Designing a minibinder against a Cohaesibacter phosphotyrosine protein phosphatase I domain-containing protein

The target surface covered by the binder is made mostly of loops, with stretches of helix and strand among them. It mixes aromatic rings, prolines and other nonpolar groups with charged side chains and exposed backbone.

Target sequence: MTREATMLQTNILFVDETNNGRSILAEAYFNNGLMTEARAFSAGFSPTLELDPHVFDVLREEGIAPDDFCPKPIDVFLQAYSPRIDLIVGFKPMINAYKLPMFPHLPPVTHLTIEPAQDRIEQNGRRRAFRACFADVKMAVDRAMATGKLPNNQAA

Starting binder, 65 residues: MSEEEKKKLRKEYTKEFLEALEELSKEMTLEELEEFLEIHFPDFRRFFRYLIKNGLFFDFFRRRR

Predicted complex (target, then binder):
């Protein structure tokens, strides 16, 4: 079996502590682009059971269909049949130190600097915290695509 | 079951859930599978829906060969 026959798309995995904010927002924003050459997923080291309802709210406000996202363990992407992950994207800051598990193809690892929405709640209230986090996600992802840190899902 | 116990169950049995989804998908449509899982495992309904909609329980490329 050759990789040319099976590799039609670059797969990105956004990995955060809880997969309950910035990582879901990044997954959703990236996949809302017009190009199909790359696809994003997200996961957590210690994912919450439920997704924060303000993630749904901010995605809906931005015209992105919110219905099929969830926090999920990295283990989903470590199975023999899982899609190959070509790039891992972590986040800074992160409160707890985590060791990334070994992925089969040793994908490179990069990071985006985006304050978690949850850390903004005390200053801003929850609604505004998630809006501000999403604004930062859009800026960081756009900049990363423009500089080659991420595949350019906006193309041209 | 507590929220912490559900998180532990999901993480510890991720492989088994994915394998079960694969086996069940041979016996019913994906719509029927989603409905079955919502009835019997409602606490994980978004998790299963994500897995199903993204095809994360298939070895898509191996199966097409």

All structures and binding effects described here come from computation, and none is a laboratory measurement. Each candidate is made from, and compared with, the best design so far, called the parent. Substitutions always refer to the binder.

1. T14S changes a threonine in the binder's first helix that rests against target D75 and V76. The predicted effect is strongly negative, and the candidate has no reliable bound pose. Serine keeps the hydroxyl but lacks the methyl group, so that small nonpolar contact may help seat the helix.

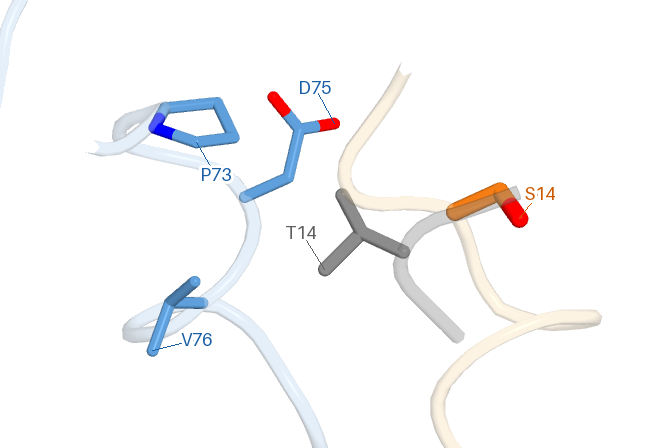
T14S beside target P73, D75 and V76, with the old side chain gray, the new one orange and target residues blue. Dashes in these pictures mark polar contacts in a single prediction; the text follows the consensus of the predictions, so the two can differ.

2. K7R, R10Y and F47L come together. In the first helix, K7 touches target T48 and L49, while R10 touches L49 and P73 and hydrogen-bonds to the backbone of T48 and P71. In the third helix, F47 meets target K72 and V76. Predicted binding is improved, and this candidate becomes the parent. The pose shifts: R7 hydrogen-bonds to the side chain and backbone of target S46, Y10 lies against P47, T48, L49 and P71 while keeping the P71 backbone bond, and L47 adds C70. Binder K11 loses its salt bridge to target D75. A closer fit to the S46–L49 loop may explain the gain, but no single substitution can be credited.

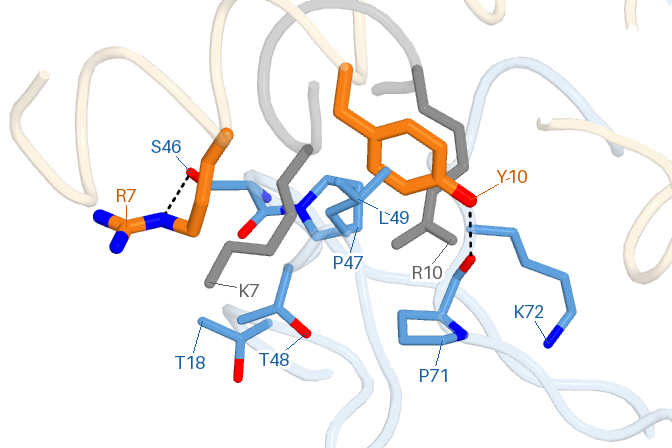
R10Y and K7R near target S46, P47, T48, L49 and P71.

3. Y10D replaces the ring lying against target P47, T48, L49 and P71. It is predicted to be severely damaging. Aspartate finds no lasting contact, the pose shifts, and binder R7 loses its bonds to target S46. A short acid probably cannot cover this largely nonpolar patch or donate a hydrogen bond to the P71 backbone.

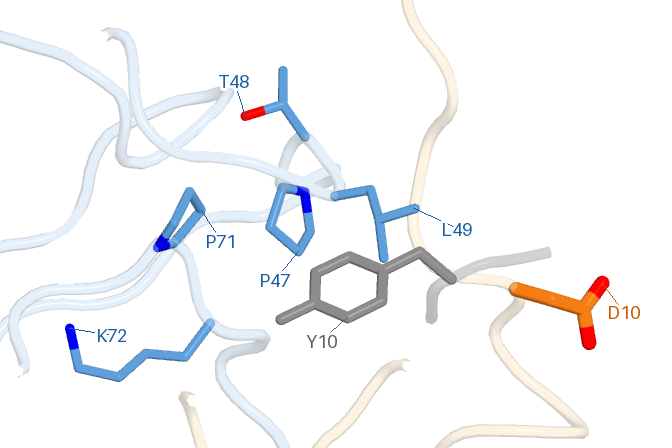
Y10D near target P47, T48, L49, P71 and K72.

4. R49K exchanges a third-helix arginine that forms a salt bridge with target D68. The substitution is predicted to be tolerated, with no clear gain, so the parent stays. Lysine only grazes D68, which suggests that this particular bridge contributes little.

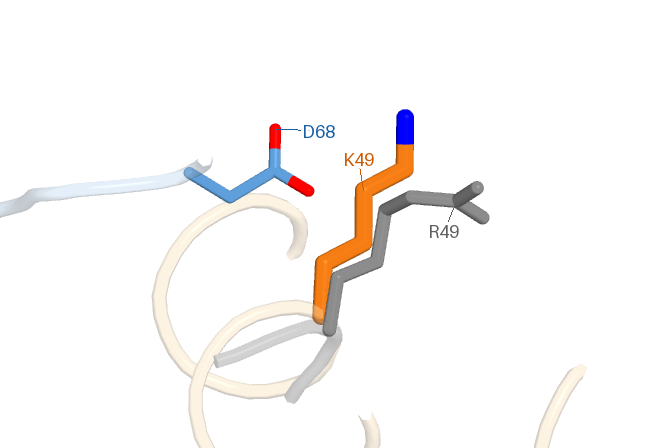
R49K beside target D68.

5. L18I alters a first-helix leucine that nestles against target D75, V76 and Q79 and has a backbone-mediated hydrogen bond with Y81. It is expected to hurt. Isoleucine keeps all of these except V76, and binder L47 loses V76 too. Since both isomers are nonpolar, the position of the branch probably matters.

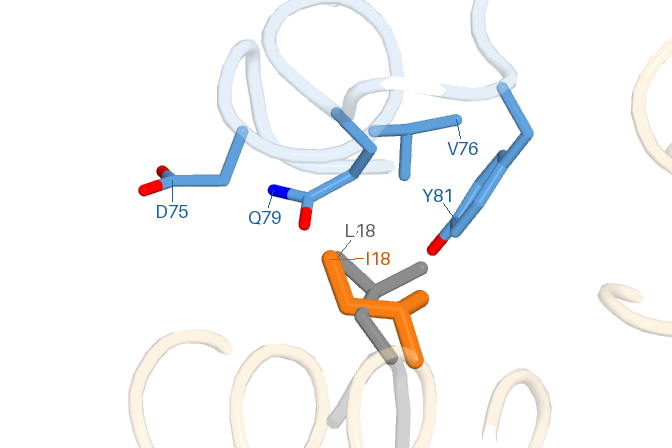
L18I among target D75, V76, Q79 and Y81.

6. L18S, E22R and R49S replace that same leucine, a first-helix glutamate touching target Y81, and the arginine paired with target D68. Predicted binding is greatly reduced, and no dependable pose emerges. Lost nonpolar bulk at position 18 is a possible cause, though this candidate cannot separate the substitutions.

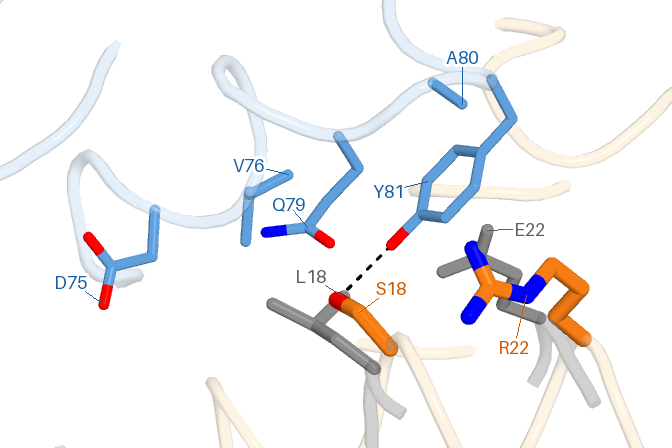
L18S and E22R near target D75, V76, Q79, A80 and Y81.

7. L18H, L47Q and L56M change the leucines that meet, respectively, target D75, V76 and Q79; C70, K72 and V76; and, from a binder loop, F41 and P83. The predicted effect is negative. H18 hydrogen-bonds to Y81 but leaves D75, Q47 keeps only V76, and M56 trades F41 for F77 and S82. Polar groups around target V76 may be the cost, but the blame cannot be divided.

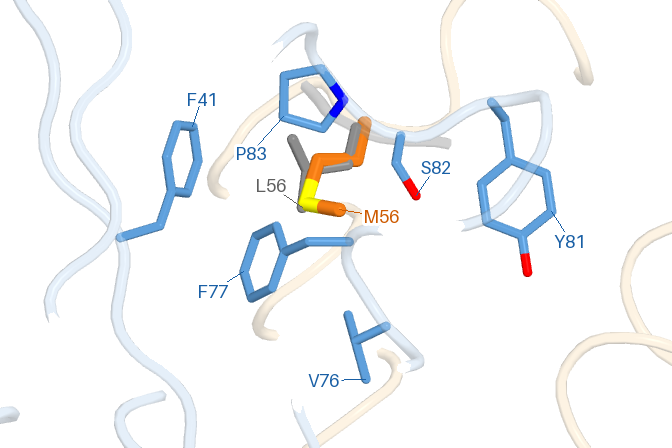
L56M near target F41, V76, F77, Y81, S82 and P83.

8. L18S now appears alone, replacing the leucine against target D75, V76 and Q79. It is expected to hurt badly. Serine touches Q79 and hydrogen-bonds to Y81 but reaches neither D75 nor V76, and binder L47 also loses V76. It is probably too small and polar for the space, and could by itself account for much of the predicted loss in candidate 6.

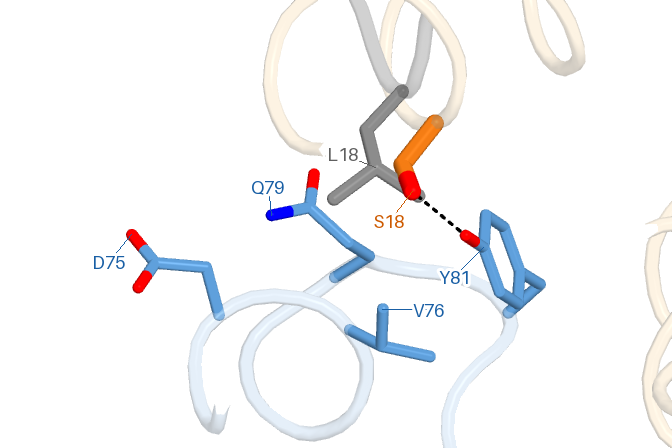
L18S with target D75, V76, Q79 and Y81.

9. L18Q puts an amide where leucine meets target D75, V76 and Q79. Predicted binding is sharply reduced. Glutamine still touches V76 and Q79 and hydrogen-bonds to Y81, but binder K15 and E22 lose target D75 and Y81, respectively. Reaching V76 is apparently insufficient without a nonpolar side chain.

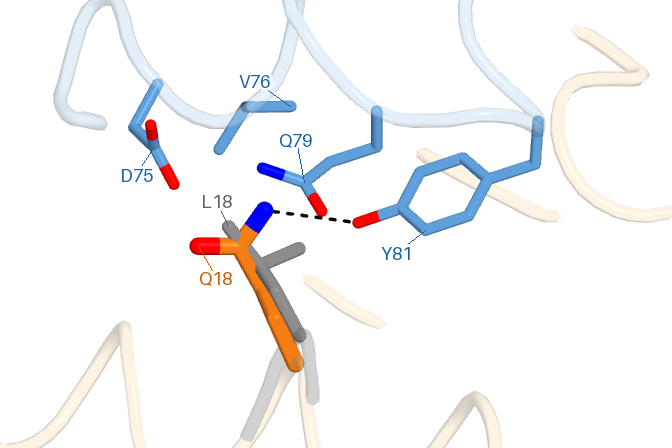
L18Q among target D75, V76, Q79 and Y81.

10. R7F replaces the arginine that hydrogen-bonds to target S46 and lies along P47 and T48. This is predicted to be highly damaging. Phenylalanine keeps P47 and T48 but loses S46. Its ring has no hydrogen-bond donor, which likely explains the result.

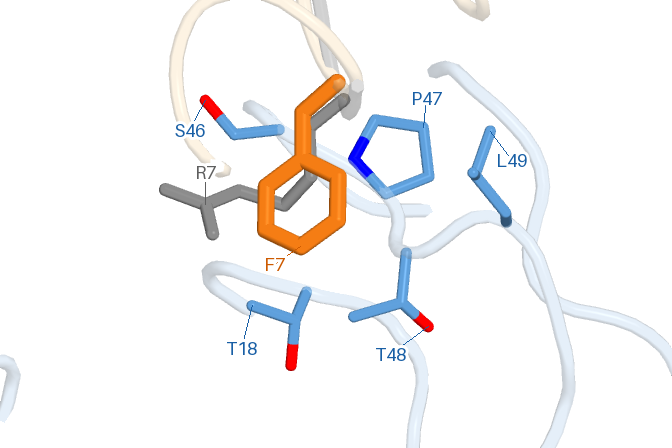
R7F beside target T18, S46, P47, T48 and L49.

11. R46W changes a third-helix arginine running along target D68, F69 and C70. The predicted effect is negative. Tryptophan merely brushes C70. A flexible, positive side chain probably follows this acidic loop better than a rigid ring does.

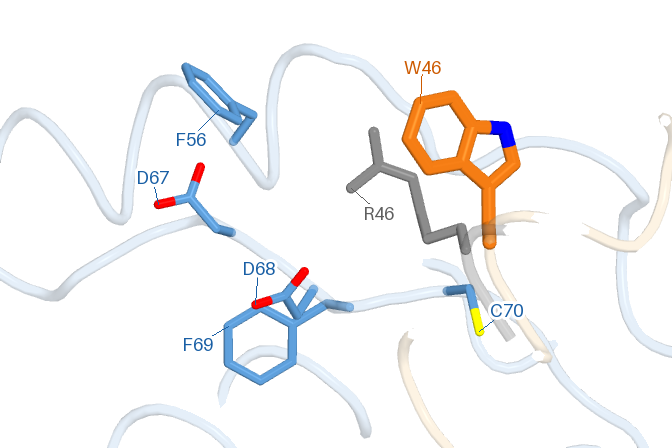
R46W near target F56, D67, D68, F69 and C70.

12. K53E reverses the charge of a third-helix lysine touching target D68. It is expected to hurt. Glutamate stays against D68, bringing two negative charges together, and binder R46 loses its contact with that aspartate. Repulsion is the likely reason.

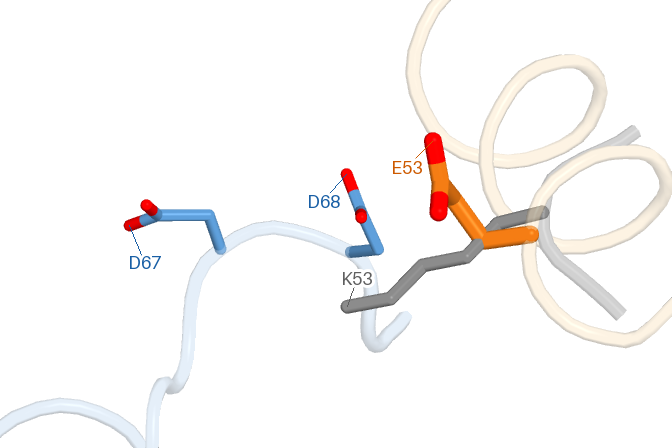
K53E beside target D67 and D68.

13. L56F enlarges the loop leucine that touches target F41 and P83. It is predicted to be advantageous, and this candidate becomes the parent. The ring keeps both contacts and adds target V76, F77, Y81 and S82. It probably fills this aromatic, nonpolar patch more completely.

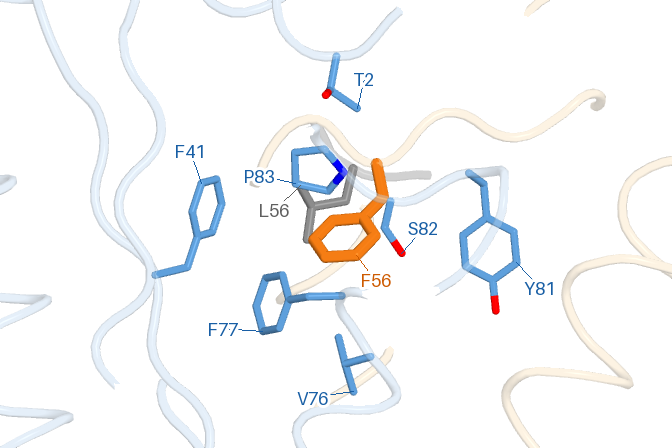
L56F among target F41, V76, F77, Y81, S82 and P83.

14. L18E introduces an acid in place of the leucine against target D75, V76 and Q79. The predicted effect is strongly negative. Glutamate only skims Q79 and Y81, and binder K15 and E22 lose their contacts with D75 and Y81. A negative charge likely suits neither nonpolar V76 nor acidic D75.

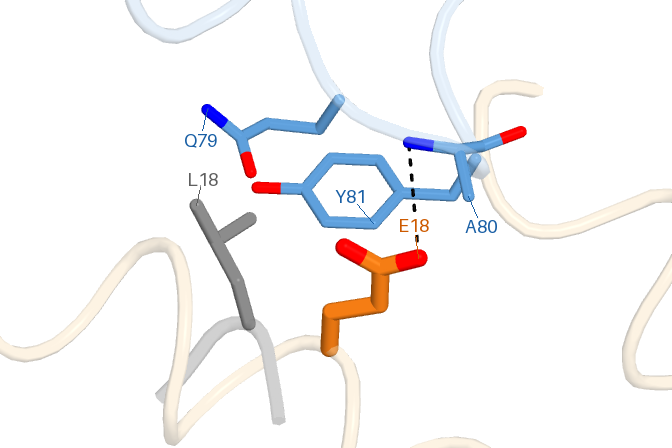
L18E near target Q79, A80 and Y81.

15. D43Y, N54Q and F60L all fall in binder loops. N54 hydrogen-bonds to target R39 and touches F41, while D43 and F60 have no persistent target contact. Predicted binding is greatly reduced, with no trustworthy pose. The longer amide might misplace the bond to R39, or the other substitutions might disturb the binder's fold; the contacts cannot decide.

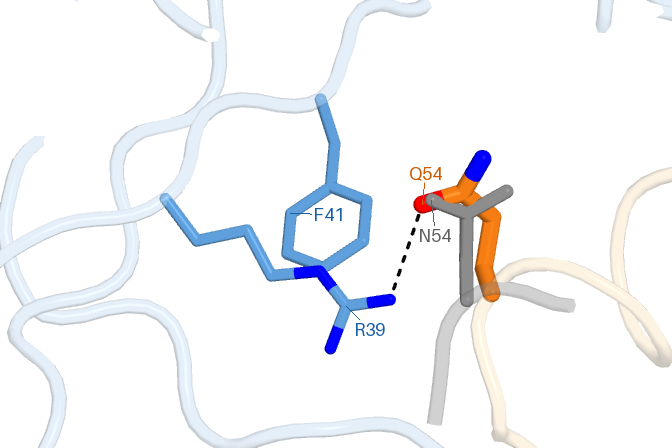
N54Q beside target R39 and F41.

16. R7V, K15Q and G55A replace the arginine bonded to target S46, a first-helix lysine touching target D75, and a loop glycine with no stable target contact. Together they are expected to hurt. V7 touches S46 and P47 without hydrogen bonds, Q15 makes only faint contact with D75 and Q79, and A55 gains no partner. Losing the S46 bonds would agree with R7F, although the other substitutions may contribute.

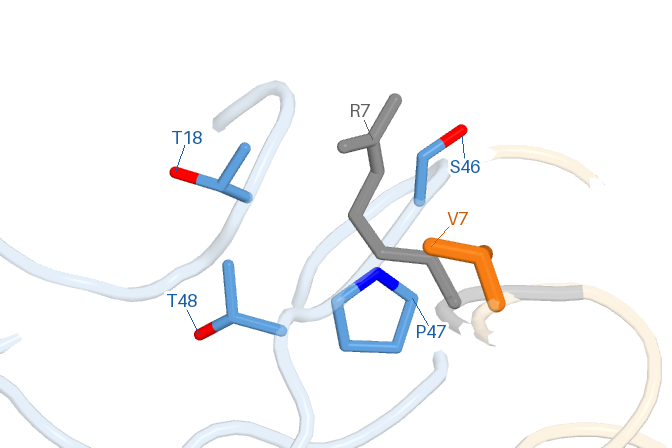
R7V near target T18, S46, P47 and T48.

The best design is candidate 13, which carries K7R, R10Y, F47L and L56F. Its predicted binding is greatly improved over the start, and its interface is modelled with confidence.

Final sequence: MSEEEKRKLYKEYTKEFLEALEELSKEMTLEELEEFLEIHFPDFRRLFRYLIKNGFFFDFFRRRR

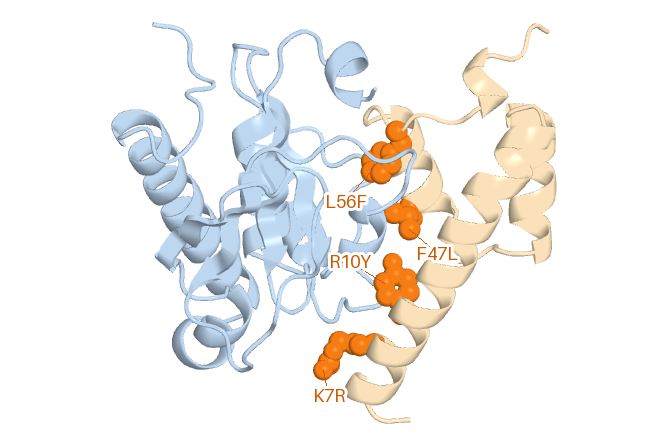
The final complex, with the target pale blue, the binder pale orange and side chains that differ from the start as orange spheres.

Along the target's S46–L49 loop, the predictions favor arginine at binder position 7 to donate hydrogen bonds, and tyrosine at 10 to cover the loop and bond to the P71 backbone. Around target V76, Q79 and Y81, they favor leucine at 18, where even isoleucine falls short, and phenylalanine at 56, which also reaches F41, F77 and P83. Threonine at 14 is preferred to serine. Near target D68 they favor positive side chains at 46 and 53, while 49 accepts arginine or lysine. Leucine at 47 and asparagine at 54 belong to the best modelled interface, though neither is tested alone.

The changes to avoid, by these predictions, are polar or charged side chains at 18, purely nonpolar ones at 7, aspartate at 10, tryptophan at 46 and a negative charge facing target D68.